Designing a minibinder for ribosomal protein uS10

The binder covers a surface where a helix, neighbouring strands and connecting loops meet on the small ribosomal subunit protein uS10 from the Parcubacteria group. This patch mixes nonpolar side chains with charged residues and accessible backbone.

Target sequence: MESAHRLRIRVRAYEHGVLDGATKQIIDVAARHNAEVIGPVPLPIDIKKYTVNRAAFIDKDSREQFEMRIHKRMIDILNPAPKVIEALTNIDLPSGVSIDVKMM

The starting design is a helical minibinder of 67 residues: DEEDSEFSADVQQMPLRIFLAIIAAKYMGDKEFAKKVLKKLKKKYGNNEEYKKLAKEYKKEFIEILQ

In silico complex, binder last:
Amino acid sequence: MESAHRLRIRVRAYEHGVLDGATKQIIDVAARHNAEVIGPVPLPIDIKKYTVNRAAFIDKDSREQFEMRIHKRMIDILNPAPKVIEALTNIDLPSGVSIDVKMM
Amino acid sequence: DEEDSEFSADVQQMPLRIFLAIIAAKYMGDKEFAKKVLKKLKKKYGNNEEYKKLAKEYKKEFIEILQ
């Protein structure tokens, strides 16, 4: 008896346009191979703050801060066939996206 | 300026392809595909510090696939 499996894919990017494009590529691949897909599910945004110290900065209240937002989506592919895994491995993703995968 | 050097396709796709190869071998029984993928990655990224870290962390899986 074969166990049920779920491939969980988490996609992250600084620009949500890039994120949406990568997400669509993954979903299109899964759909082409007749895989059942759940998502994309938006996940909470991560915020990274950066402080730039100018050479003459003495007072920390005068520091400049920059904010970067990391947008995230989650996609589950149910019971993926081997061909789905192979197709996903061969996707050429655009620059600006990070992807994590886990089999559950 | 440069917003995404840590998100470059070469840097992000290498770990993704490693994990998908391990999944292919372990859960799908597709060792031949997994072997092909890991061989390509070793040739291209064998001197990369993140590749070395992952190859050490998943040493058992790498050995089983590449043998």

All structures and binding effects described here come from computation, not measurement. Each round mutates the current lead, the best design so far, and is judged against it. Mutations are always in the binder.

1. Binder residue V37, in helix 3, rests against target T89. Does V37L improve complementarity at the interface? Prediction: No, modelled binding becomes far worse, and the mutation is dropped. No reliable bound arrangement emerges, so there are no new contacts to inspect. Leucine may be too long for the space valine occupies.

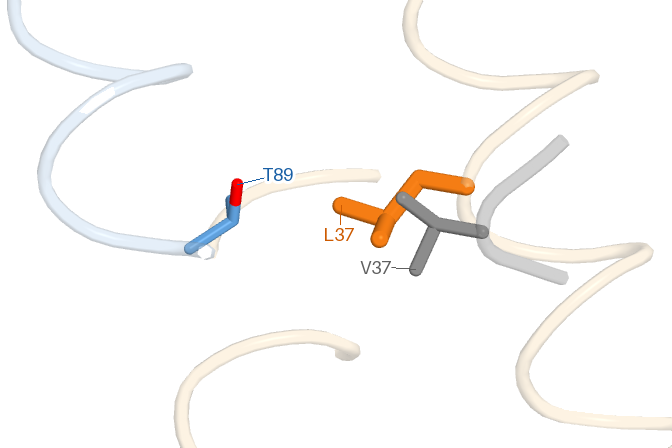
V37L is shown near target T89, with the old side chain gray, the new one orange and the target residue blue. Here and below, any dashes link polar atoms that lie close in one sampled model; some don't hold up in repeat predictions, and the text doesn't count them.

2. In binder helix 2, F19 only grazes target V101. Could F19L cost the binder some of its grip? Prediction: No, the computed grip tightens, and this becomes the current lead. L19 settles against V101, suggesting that leucine fits this nonpolar strand residue better than a rigid ring does.

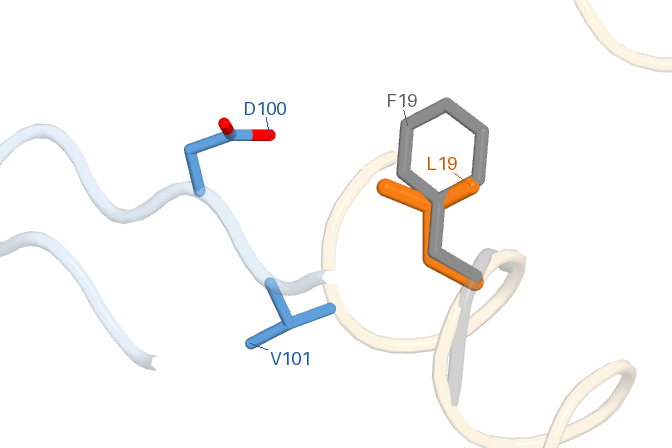
F19L is shown with target D100 and V101.

3. E32, in binder helix 3, has no lasting contact with the target. Does E32A make the association less stable? Prediction: No, expected stability is about the same, and the current lead stays. A32 also remains clear of the target, which probably explains the tolerance. Elsewhere, binder Q13 picks up contact with target D92.

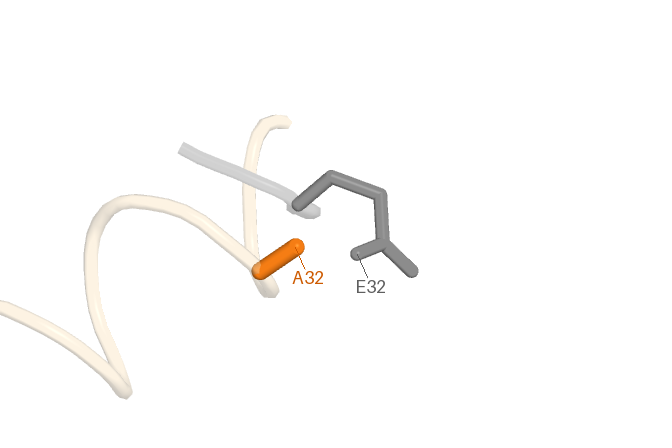
E32A is shown with no target residue near enough to draw.

4. A24, in binder helix 2, lightly brushes target I85. Does A24E sacrifice binding strength? Prediction: Yes, much of the predicted strength is lost, and alanine stays. The binder can no longer be placed with confidence. A plausible cause is the cost of stripping water from a charged group beside nonpolar I85.

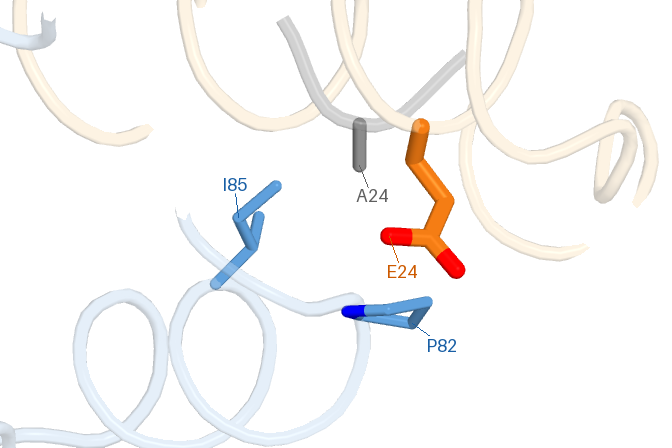
A24E is shown with target P82 and I85.

5. Return to binder V37 and its contact with target T89. Does V37A improve complementarity? Prediction: No, modelled binding worsens sharply, so valine is retained. A37 falls short of the target, the salt bridge from binder R17 to target D92 disappears, and binder Q12 gains a hydrogen bond to the target backbone at G96. With both larger and smaller replacements faring badly, the position seems to need valine's size.

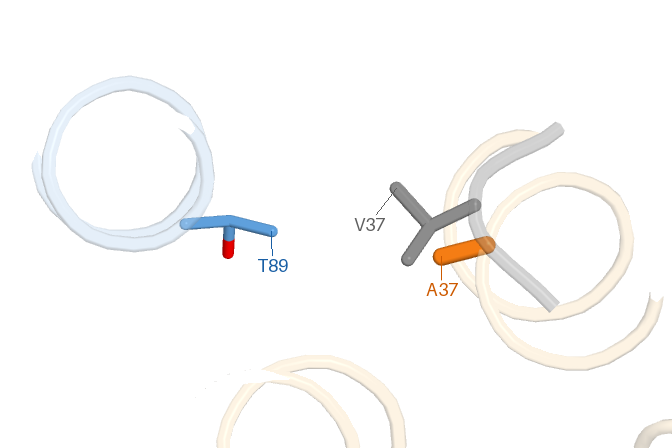
V37A is shown beside target T89.

6. F33, in binder helix 3, lies against target E86 and T89. Could F33M cost the binder some grip? Prediction: Yes, the computed grip loosens greatly, and the mutation is discarded. M33 touches target I85 and E86, and the binder shifts. Its Q13 loses a hydrogen bond to the target's I91 backbone, R17 its salt bridge to D92, and L20 its contact with I85. A flexible, unbranched chain may brace the binder poorly here.

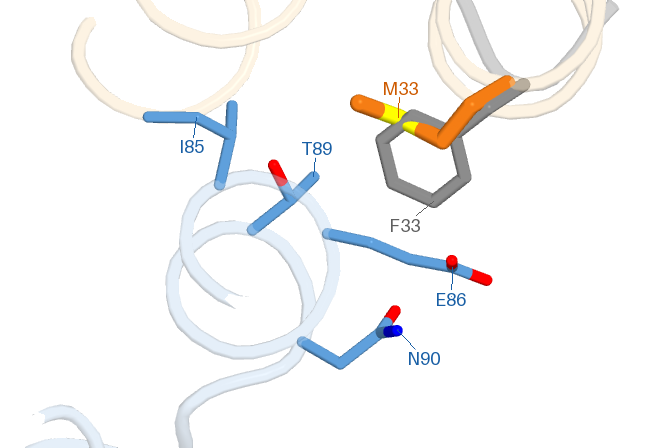
F33M is shown with target I85, E86, T89 and N90.

7. In binder helix 2, P15 makes no consistent target contact, while M28 meets target P80, P82 and I85. Does P15K+M28F make the association less stable? Prediction: No, the modelled association becomes more stable, and both mutations join the current lead. K15 hydrogen-bonds to the target's I99 backbone, and F28 extends the old contacts to A81 and M103. Binder E6 gains a salt bridge with target R12, though some other contacts lapse. Either the new hydrogen bond or the broader ring could help, and this round cannot separate them.

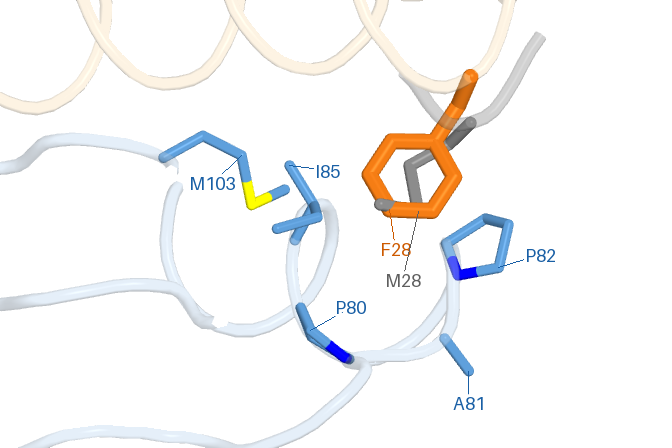
M28F is shown with target P80, A81, P82, I85 and M103.

8. E3, in binder helix 1, hydrogen-bonds to target Y14, and binder F28 covers target P80, A81, P82, I85 and M103. Does E3D+F28M sacrifice binding strength? Prediction: No, expected strength is preserved, and the current lead stands. The shorter D3 loses Y14, M28 keeps just P80 and I85, and binder I23 reaches target L7. This hints that K15 matters more than F28, although neither is tested alone.

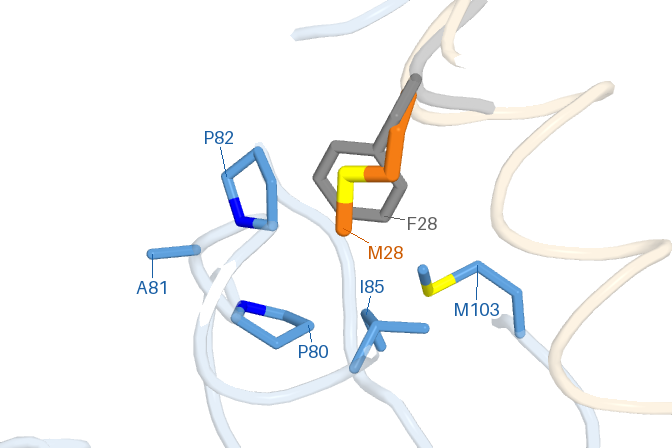
F28M is shown among target P80, A81, P82, I85 and M103.

9. R17, in binder helix 2, leans on target T89, hydrogen-bonds to its backbone and forms a salt bridge with target D92. Does R17L improve complementarity? Prediction: No, computed binding is essentially unchanged, and arginine stays. L17 keeps the T89 packing without the polar links, and binder D30 no longer sits near the like charge of target E86. Those links may be worth little once competition from water is considered.

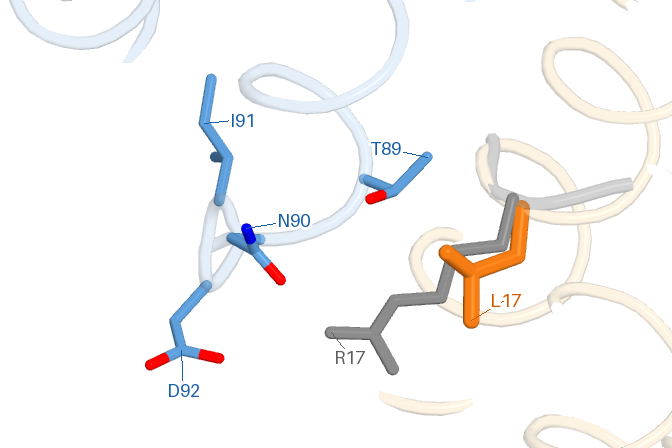
R17L is shown with target T89, N90, I91 and D92.

10. Q13, in binder helix 2, hydrogen-bonds to target D92 and the I91 backbone, and touches D92 and L93. Binder loop residue N48 has no regular target partner. Could Q13A+N48T cost some grip? Prediction: No, the modelled grip stays much as before, and neither mutation is adopted. A13 just skims L93, T48 remains unengaged, and binder R17 loses its salt bridge. Glutamine's hydrogen bonds appear dispensable.

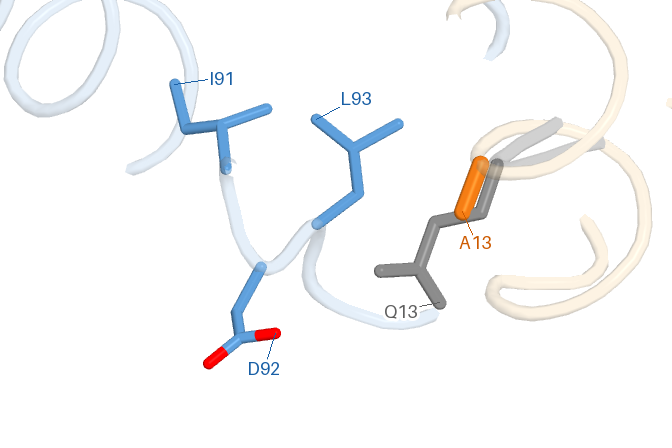
Q13A is shown with target I91, D92 and L93.

11. Binder F28 covers the target's P80 to P82 loop, I85 and M103, while binder F33 meets target E86 and T89. Does F28M+F33W make the association less stable? Prediction: No, computed stability is about the same, leaving the current lead in place. M28 gives up A81 and M103, while W33 keeps the old partners and adds I85. There seems to be room for a larger ring at position 33, though the two effects could offset each other.

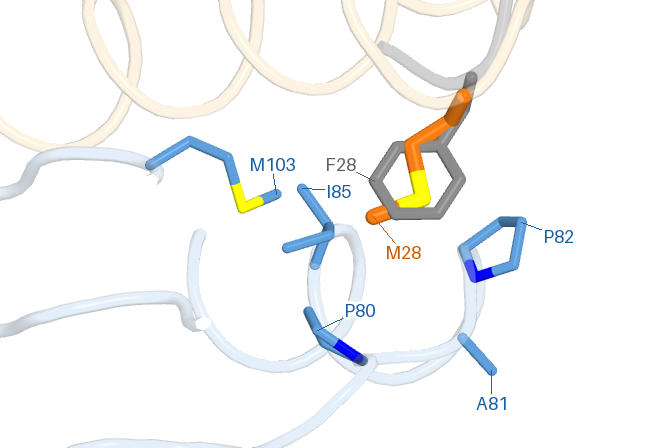
F28M is shown against target P80, A81, P82, I85 and M103.

12. Binder A24 still makes only glancing contact with target I85. Does A24S sacrifice binding strength? Prediction: No, modelled strength holds, and the current lead is kept. S24 brushes I85 in the same way, and binder I23 gains contact with target L7. A small, neutral hydroxyl is probably easier to accommodate here than glutamate's charge.

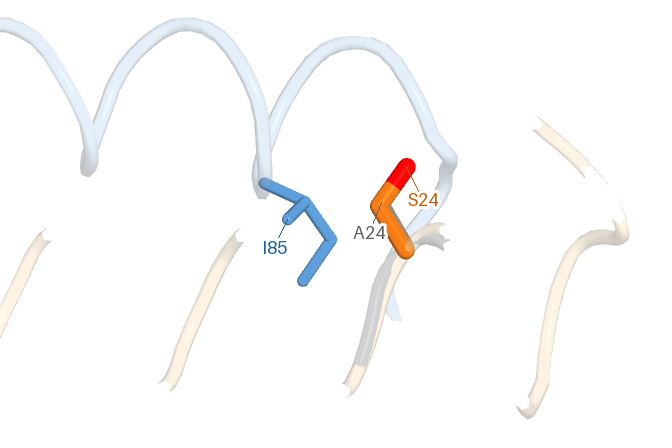
A24S is shown beside target I85.

13. F7, in binder helix 1, lies across target A13, Y14, G96, V97 and S98, with a backbone-to-backbone hydrogen bond to G96. Binder A24 grazes target I85. Does F7H+A24M improve complementarity? Prediction: No, expected binding is about the same, and the pair is set aside. H7 preserves the ring's contacts except A13, M24 reaches target P82, I85 and E86, and binder E6 loses its salt bridge. Because methionine fits, charge looks likelier than bulk to explain the A24E result.

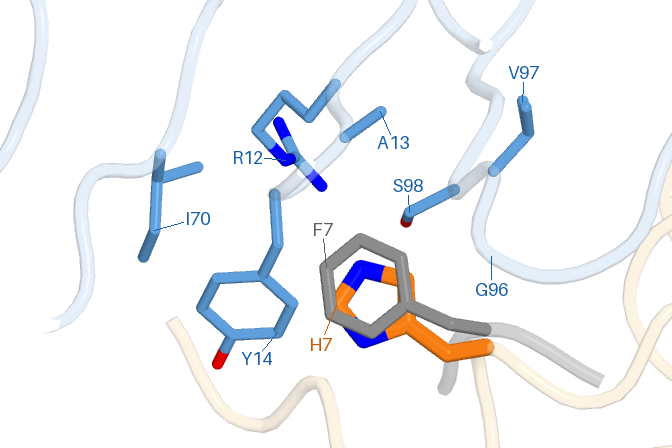
F7H is shown with target residues including A13, Y14, G96, V97 and S98.

14. Binder F7 spans the target patch around Y14 and G96, and Y27, in binder helix 2, rests on target H5 and M103. Could F7D+Y27R cost some grip? Prediction: Yes, the computed grip loosens, and both mutations are dropped. D7 only skims target V97. R27 keeps M103 and hydrogen-bonds to its backbone but leaves H5, and binder E6 and R17 lose their salt bridges. Lost ring packing is a likely cause, but neither mutation can be singled out.

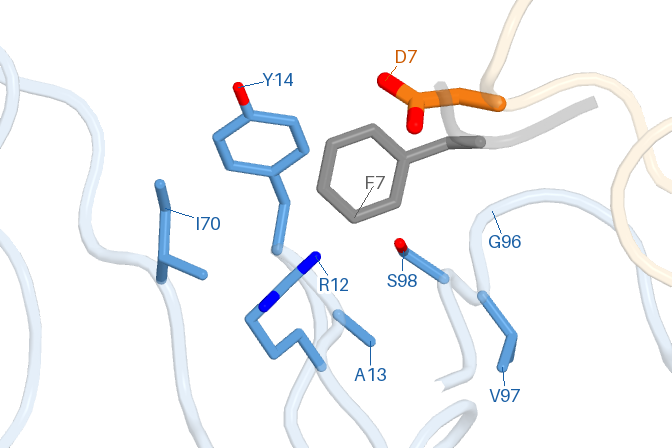
F7D is shown with target residues including R12, Y14, G96, V97 and S98.

15. Binder F33 sits against E86 and T89 on the target helix. Does F33L make the association less stable? Prediction: No, modelled stability is about the same, and phenylalanine stays. L33 retains only E86, which gains a salt bridge from binder K36, while binder L16 and L19 lose some packing. A ring is evidently optional. Branched leucine may brace better than methionine, although F33M is tested on an earlier lead.

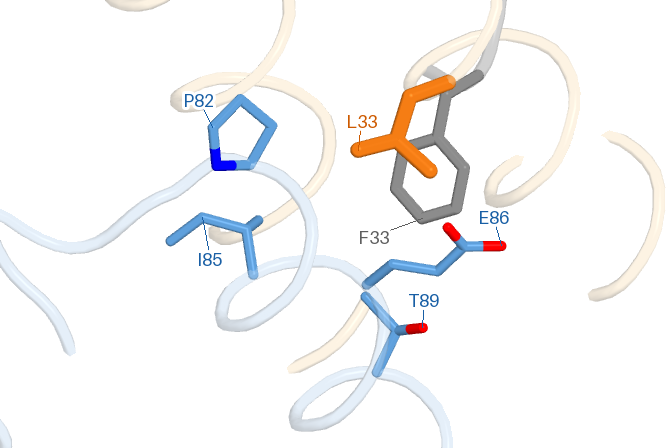
F33L is shown with target P82, I85, E86 and T89.

16. Binder Q13 touches target D92 and L93 and hydrogen-bonds to D92 and the I91 backbone. Does Q13G sacrifice binding strength? Prediction: No, computed strength improves, making this the current lead. G13 hardly reaches L93, and binder F7 loses target A13. However, binder E6 gains a backbone hydrogen bond with target S98, and binder R17 bonds to the target's I91 backbone. Removing the side chain may let its neighbours settle, though the contacts do not fully explain why alanine, paired with N48T, brings no similar gain.

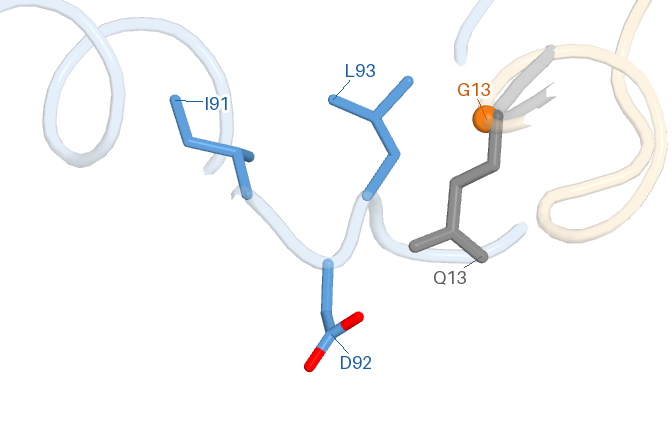
Q13G is shown with target I91, D92 and L93.

The best design overall carries Q13G+P15K+F19L+M28F. It is predicted to bind far better than the starting design, and its interface is modelled with confidence.

Final sequence: DEEDSEFSADVQGMKLRILLAIIAAKYFGDKEFAKKVLKKLKKKYGNNEEYKKLAKEYKKEFIEILQ

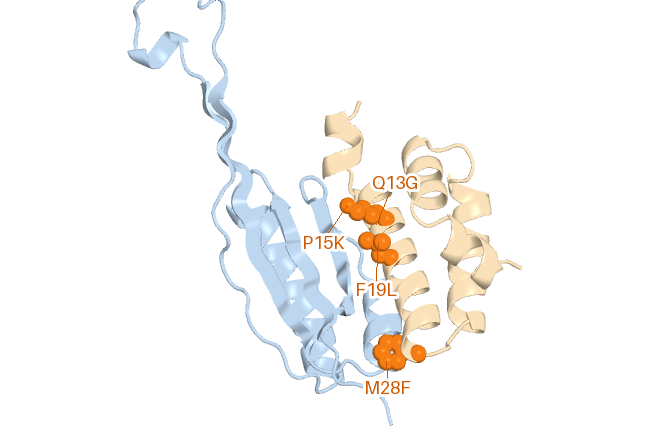
The whole final complex shows the target in pale blue and the binder in pale orange, with side chains that differ from the start as orange spheres.

The predictions favor a nonpolar face along binder helix 2. L16, L19, L20 and I23 together cover target L93, I99, V101, I85, L88, T89, L7 and M103, with leucine preferred to phenylalanine at position 19. Binder Y27 and F28 extend that face to target H5 and the P80 loop, although methionine also appears adequate at 28. On the flanks, the predictions favor a ring at binder position 7, an aromatic residue or leucine at 33, and valine at 37, even though V37 is not among the final steady contacts.

Around this core, the favored design has glycine at 13 and lysine at 15, where it reaches the target's I99 backbone and pairs with D100. Other polar contacts seem more negotiable, since binder position 17 accepts leucine in place of arginine. The predictions argue against glutamate at binder position 24, methionine at 33, leucine or alanine at 37, and replacing the rings at 7 and 27 together with charged side chains.